The target was a Trm112p-like protein from Thermoproteota.

Target sequence: MYMTLDVLACPYCKDEGFPLKLYVIEKKKVKRKRPPKEKPYCELYCGYLGKYLKDVRDPPCEQCLDEEVVTGVLVCPKCGRWFPIIDGIPHMLPDELRNKEEDLKFLRKYKDLLPEEVLSGKPWGIK

Starting minibinder sequence: MFSRYRLKFILYHFLSIYFRASDISEEVFEELKKKVKNVDDNSESIIKALEEIVESDEFKKASEDNKEFIRKRFKLLKRLIKKFD

Predicted complex (target, then binder):
Amino acid sequence: MYMTLDVLACPYCKDEGFPLKLYVIEKKKVKRKRPPKEKPYCELYCGYLGKYLKDVRDPPCEQCLDEEVVTGVLVCPKCGRWFPIIDGIPHMLPDELRNKEEDLKFLRKYKDLLPEEVLSGKPWGIK
Amino acid sequence: MFSRYRLKFILYHFLSIYFRASDISEEVFEELKKKVKNVDDNSESIIKALEEIVESDEFKKASEDNKEFIRKRFKLLKRLIKKFD
Repeated sequence: MYMTLDVLACPYCKDEGFPLKLYVIEKKKVKRKRPPKEKPYCELYCGYLGKYLKDVRDPPCEQCLDEEVVTGVLVCPKCGRWFPIIDGIPHMLPDELRNKEEDLKFLRKYKDLLPEEVLSGKPWGIK
Repeated sequence: MFSRYRLKFILYHFLSIYFRASDISEEVFEELKKKVKNVDDNSESIIKALEEIVESDEFKKASEDNKEFIRKRFKLLKRLIKKFD
């Protein structure tokens, strides 16, 4: 999950919607069989540290591979659209493919763990 | 390697970017969704599906800025998929 922040961008804001903000709700340790040989594994952004790679001397890529975000939220820094991470998968869907009732249920379930920018965010929120 | 469901959600993310960037009709978008739904859940098939989208006539109609953005995202996604093969 962390490494996908190097690839993911807001479908509406494009380059201005990169990097996405990550809010972790649940995470777990995982086992990776064969890590890439050369560090850094990412090209632009270290999702584990929340920093551009140009500003990082030695990113902890081995620690990143040992950990997976199970539940969380990605937020576009430009437009404020939020996207859920469910079972380790970022659901980066356009508004037309989203289910409002399921999205609001997700926000209510994690209300006490999420910041205002998510709870009142786009395309819809609970505030 | 990503699970079968994870690889398909990555394809839906790419379609979301493409839909927003290229002004394709809803009819074309629904056709692309059906194609993605039927793609075999492996790296080779997913990469092939992405390549077909960027070679399509509908993609050629997008602005040069949007085409460059989509090509950049496709290249990054392809590299990510291949790293965990």

Nothing was tested at the bench; all structures and effects on binding were predicted by a model.

## Design 1: R6I and L77R

In the starting binder, the first baseline, loop residue R6 grazed target D87, G88 and I89, while L77 in helix 5 lay against target V7. According to the prediction, the R6I/L77R variant bound worse than the baseline. It could not be docked reliably. A charge beside valine may have been costly, though the mutations were not tested separately.

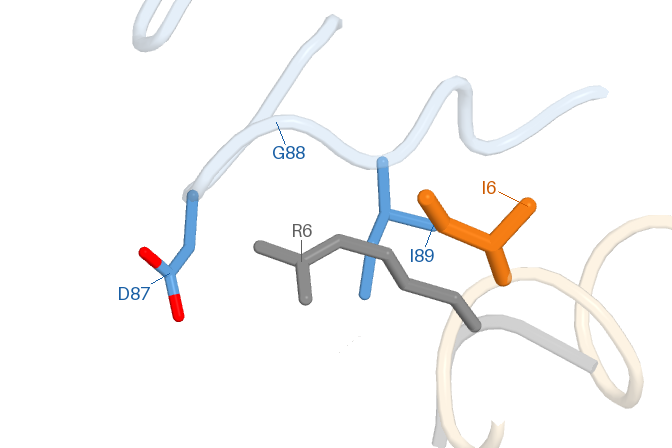
R6I overlaid on the baseline pose near target D87, G88 and I89, with the old side chain gray, the new one orange and target residues blue. Each close-up shows one of several predicted models, with close polar atoms joined by dashes; the text goes by what most predictions agree on, which may be fewer bonds.

## Design 2: N66L and L77W

Binder N66, in helix 5, hydrogen-bonded to target K14, and L77 touched target V7. The N66L/L77W variant was predicted to bind less avidly than the baseline. Its placement was uncertain. Leucine cannot accept the lysine's hydrogen bond, and tryptophan may have been too bulky beside V7.

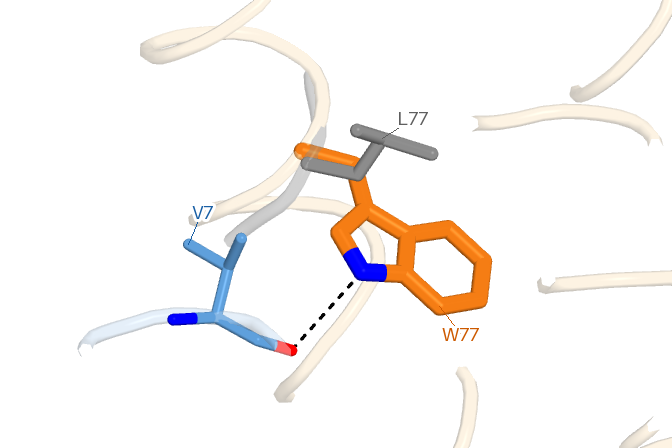
L77W beside target V7.

## Design 3: F19V and L77F

Binder F19, in helix 1, rested on target E96, and L77 on target V7. With F19V and L77F, the predicted association seemed to hold, and the baseline was retained. V19 touched target L97 and F77 still met V7, although binder R20 lost its salt bridge to E96. Position 77 apparently had room for a moderately larger nonpolar group.

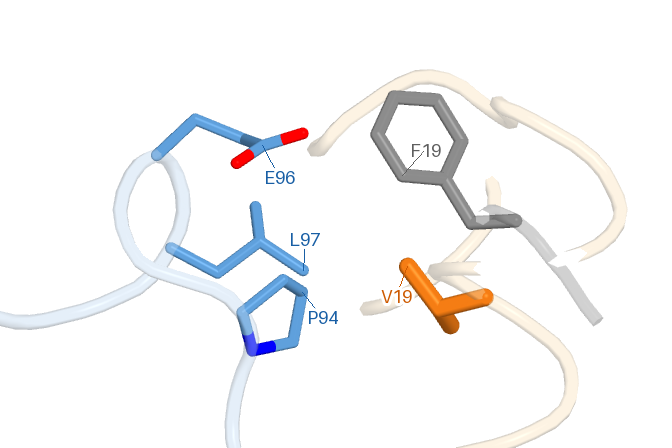
F19V with target P94, E96 and L97.

## Design 4: Y5F and R6A

Binder loop residues Y5 and R6 both skimmed target I89, with R6 also near D87 and G88. With Y5F and R6A, the modelled hold on the target was essentially unchanged, so neither was adopted. Neither new residue made a lasting contact, and binder L80 left target V7. These loop side chains probably contributed little at this stage.

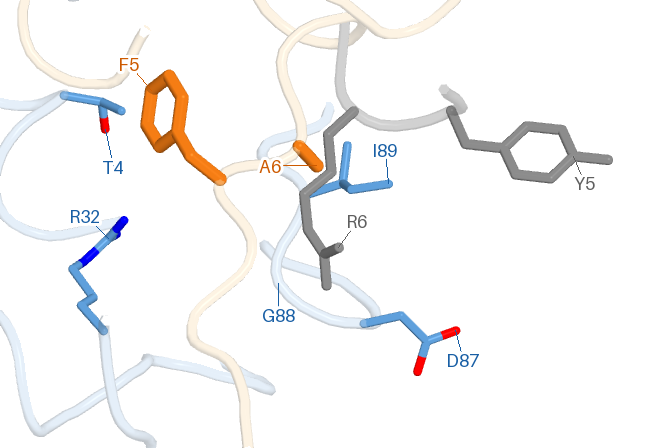
R6A and Y5F with target T4, R32, D87, G88 and I89.

## Design 5: R6Y and F69M

Binder R6 lay at the fringe of target D87 to I89, whereas F69 in helix 5 covered target A9, K14 and D15. The computed effect of R6Y with F69M was strongly unfavorable. No dependable binding geometry emerged. Since R6 had seemed dispensable, losing the ring at 69 was the likelier cause, though tyrosine at 6 could also have interfered.

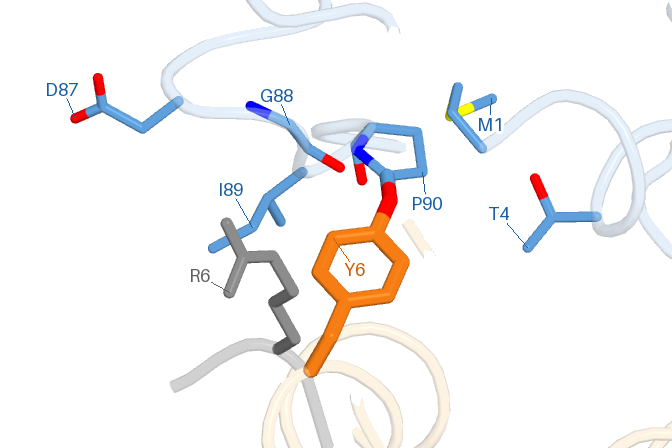
R6Y with target T4, D87, G88, I89 and P90.

## Design 6: F69M and R73H

Binder F69 and R73, a helical turn apart, both touched target A9, and R73 hydrogen-bonded to the backbone of target V7. According to the prediction, the F69M/R73H variant bound far worse than the baseline. Its position on the target was unresolved. Methionine again removed the flat ring, and histidine may have been too short to reach the backbone.

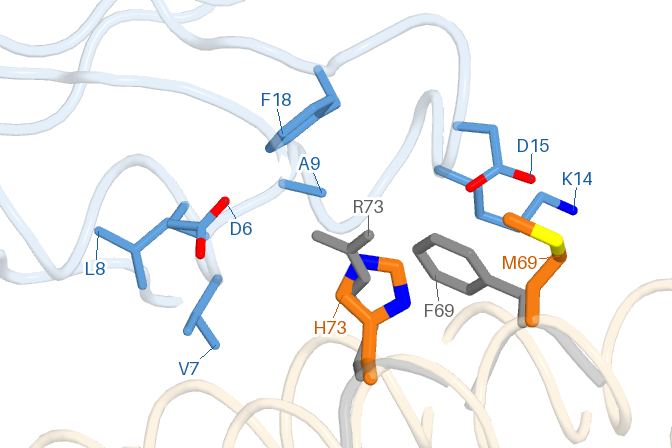
R73H and F69M overlaid on the baseline pose near target V7, A9, K14 and D15.

## Design 7: F29Y and F69Y

Binder F29, in helix 2, leaned on target L97, and F69 on target A9, K14 and D15. The F29Y/F69Y variant was expected to bind more avidly than the baseline, and replaced it.

Y29 kept L97, while Y69 touched only K14. Binder R73 lost its contact with target A9, and F84 with target L65. These contacts did not explain the gain, although tyrosine plausibly suited the charged surroundings of position 69 by retaining the ring and adding a polar tip.

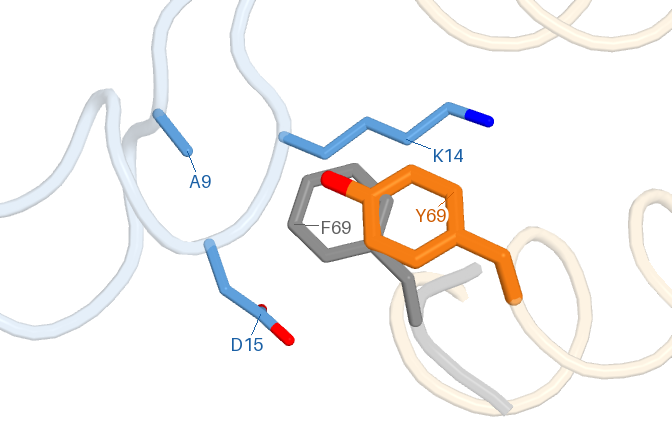
F69Y with target A9, K14 and D15.

## Design 8: F19W and A21E

In the new baseline, binder F19 sat on target P94, and A21, also in helix 1, brushed target K14. With F19W and A21E, the predicted association seemed to deteriorate sharply. E21 formed a salt bridge with K14, but W19 scarcely reached P94 and binder R20 left target P11. An exposed ion pair was perhaps poor compensation for weaker packing on the prolines.

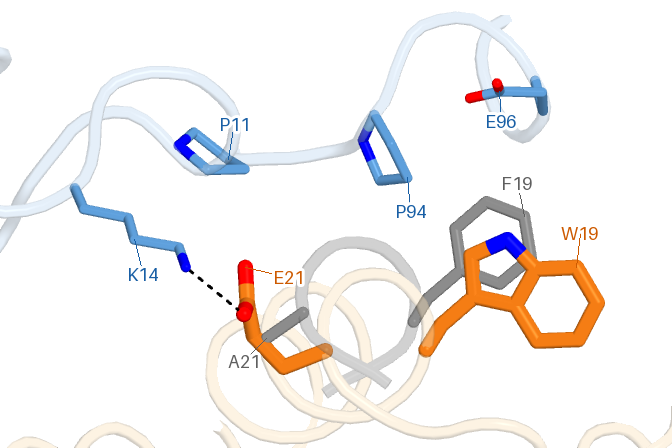
F19W and A21E with target P11, K14, P94 and E96.

## Design 9: I17F and Y69I

Binder I17, in helix 1, lightly touched target P11, and Y69 lay against target K14. With I17F and Y69I, the modelled hold loosened greatly. No credible complex was obtained. As with methionine, the result fitted a preference for an aromatic face at 69, although F17 might also have crowded P11.

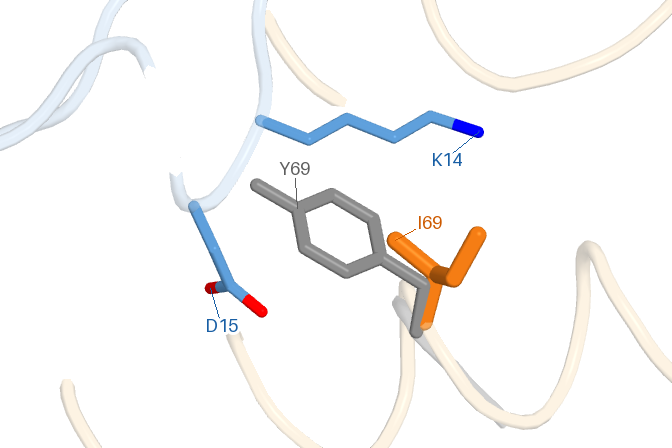
Y69I overlaid on the baseline pose near target K14 and D15.

## Design 10: R73M and L80D

Binder R73 bonded to the target V7 backbone and paired with target D15, while L80, farther along helix 5, contacted target T4 and V7. The computed effect of R73M with L80D was highly unfavorable. The binder found no settled position. Methionine could supply neither polar interaction, and aspartate put a charge into a largely nonpolar contact; either might have sufficed.

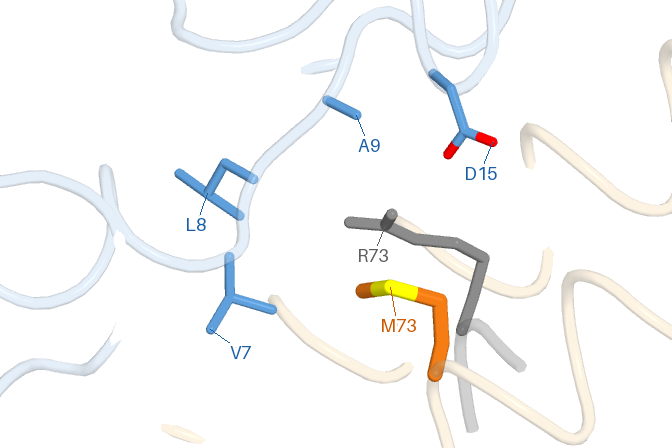
R73M overlaid on the baseline pose near target V7, L8, A9 and D15.

## Design 11: H13W and R79Y

Binder H13, in helix 1, nestled against target L8 and M92, and R79 in helix 5 formed a salt bridge with target E43. According to the prediction, the H13W/R79Y variant bound much worse than the baseline. Its docking was unreliable. Tryptophan may have overfilled the histidine's site, while tyrosine gave up the charge complementing E43.

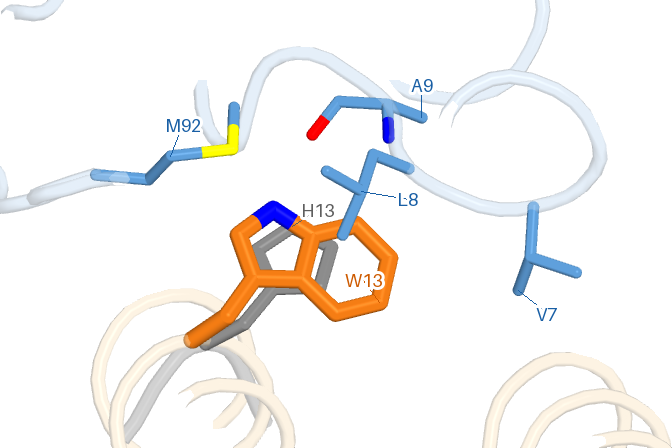
H13W overlaid on the baseline pose near target V7, L8, A9 and M92.

## Design 12: K83Q and F84R

At the end of helix 5, binder K83 bonded to the target Y41 backbone and paired with target E43, while F84 rested on target M3. The K83Q/F84R variant was expected to bind less avidly than the baseline.

Q83 kept the backbone bond without the salt bridge, and R84 traded M3 for a hydrogen bond to target T4. The binder shifted, gaining contacts with target L97 and D15 but losing helix 1 contacts with target T4, M92 and P94. Removing the nonpolar partner of M3 may have prompted the movement.

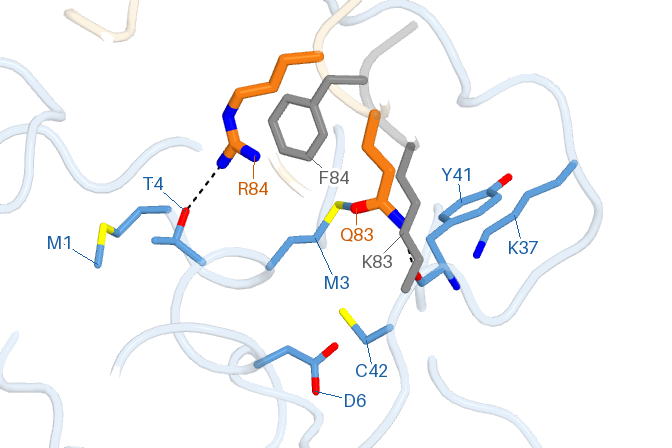
K83Q and F84R with target M3, T4, K37 and Y41.

## Design 13: S3Y and L76R

Binder loop residue S3 had no persistent partner, and L76 in helix 5 touched target V7. With S3Y and L76R, the predicted association seemed to improve greatly, and this design became the baseline.

Y3 reached target E68. R76 packed against target D6, V7 and L44, hydrogen-bonded to the D6 backbone, and formed salt bridges with D6 and E43. Binder L80 gained target M3, while R73 lost its pairing with target D15. Arginine probably suited this mixed patch because its stem preserved the nonpolar contact while its tip reached the acids, though Y3 may have shared the credit.

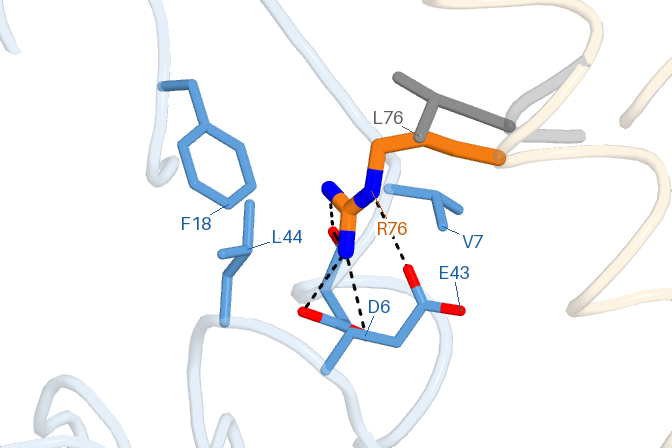
L76R with target D6, V7, E43 and L44.

## Design 14: Y12F and R76F

Binder Y12, in helix 1, made no regular target contact, whereas R76 engaged target D6, V7, E43 and L44. With Y12F and R76F, the modelled hold loosened drastically. The complex was poorly defined. Phenylalanine offered nothing to the acids, supporting the inference that the charge at 76 mattered.

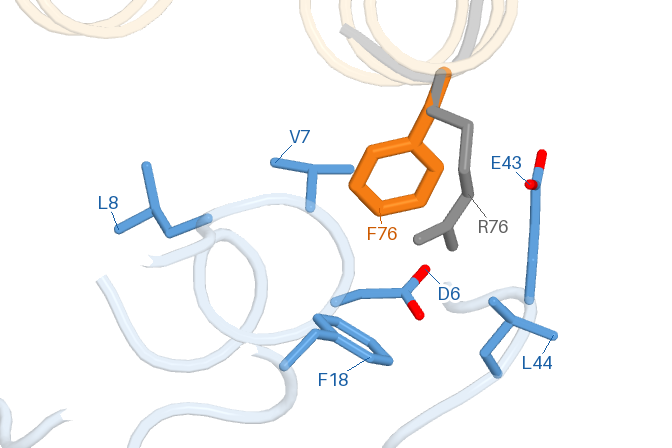
R76F overlaid on the baseline pose near target D6, V7, E43 and L44.

## Design 15: F2S and H13N

Binder loop residue F2 lay on target K33, while H13 touched target L8, A9 and M92 and bonded to the A9 backbone. The computed effect of F2S with H13N was very unfavorable.

S2 merely grazed target K31. N13 kept the backbone bond, L8 and M92 but no longer packed on A9; binder I10 and I17 gained target T4 and P11, respectively. With most histidine contacts preserved, the missing phenyl ring was a plausible cause.

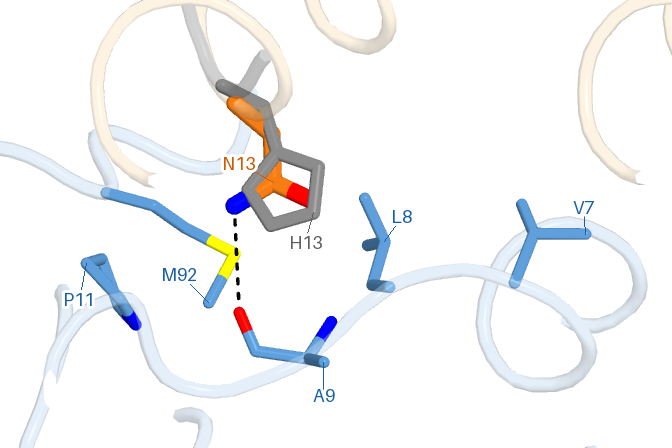
H13N with target L8, A9, P11 and M92.

## Design 16: F2P and R6M

Binder F2 contacted target K33, and R6 now touched target I89 and held D87 through a salt bridge and a backbone hydrogen bond. According to the prediction, the F2P/R6M variant bound far worse than the baseline. P2 hardly reached target R32, and M6 lay against target T4 instead. The loop, once tolerant of losing R6, had apparently become an anchor, though F2P alone might have explained the decline.

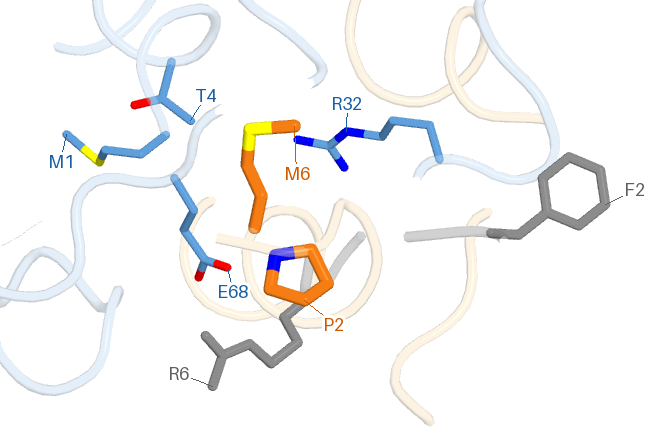
R6M and F2P, with the baseline binder overlaid on the new pose, near target M1, T4, R32 and E68.

## Design 17: F19Y and K83N

Binder F19 rested on target P94, and K83 lay against target Y41 and bonded to its backbone. The F19Y/K83N variant was predicted to bind more avidly than the baseline, and was carried forward.

Y19 kept P94 and added packing and a hydrogen bond with target E96. N83 touched target M3 and P35 and hydrogen-bonded to K37. Binder Y3 and Y5 gained bonds to the backbone of target K31 and K33, respectively, and I17 met target P11. The hydroxyl at 19 plausibly satisfied the glutamate, while a neutral amide could approach K37 without repulsion.

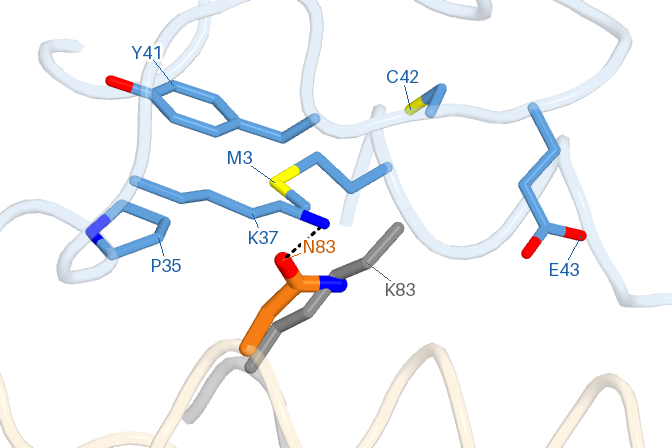
K83N with target M3, P35, K37 and Y41.

## Design 18: I10V and N66D

Binder I10, in helix 1, had no stable target contact, and N66 hydrogen-bonded to target K14. With I10V and N66D, the predicted association seemed to deteriorate severely.

V10 remained unengaged and D66 formed a salt bridge with K14. Binder Y69 gained target D15 and N83 bonded to the target Y41 backbone, but the distant F2 and Y3 lost contacts with target V30, R32 and K33. The local changes did not explain so large a decline.

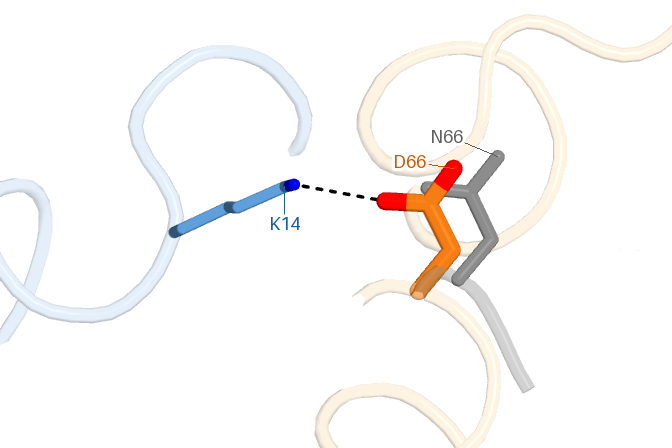
N66D beside target K14.

## What the predictions favored

The best design was design 17, predicted to bind far better than the start, with a confidently modelled interface. It carried S3Y, F19Y, F29Y, F69Y, L76R and K83N.

Final sequence: MFYRYRLKFILYHFLSIYYRASDISEEVYEELKKKVKNVDDNSESIIKALEEIVESDEFKKASEDNKEYIRKRFKRLKRLIKNFD

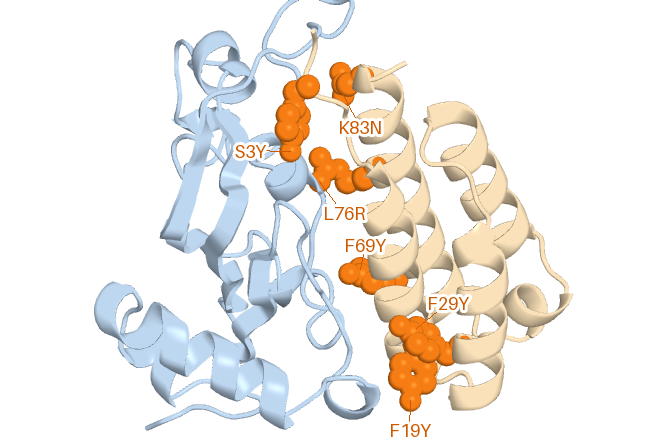
The final complex, with the target pale blue, the binder pale orange and side chains that differ from the start as orange spheres.

Mutations came in pairs, so individual preferences remained inferences. Along binder helix 5, the predictions favored arginines at 76 and 79 facing the target's acidic D6 and E43 patch, and at 73 for the V7 backbone. Nonpolar residues at 77, 80 and 84 covered target V7 and M3. An aromatic ring at 69 and asparagine at 66 suited target K14, and asparagine at 83 suited K37.

In binder helices 1 and 2, the favored design placed F9 on target I89, H13 against L8 and M92, R20 and Y19 at P94 and E96, and Y29 on L97. In the binder's opening loop, aromatics at 2 and 3 lay along target residues 28 to 33, and R6 paired with D87.

The predictions argued against removing the rings at binder positions 2 and 69, replacing the helix 5 arginines with uncharged residues, putting charges at 77, 80 or 84, and placing tryptophan at 13, 19 or 77. Acids at 21 or 66 also warranted caution: each formed a salt bridge with target K14, yet appeared in a design predicted to bind far worse.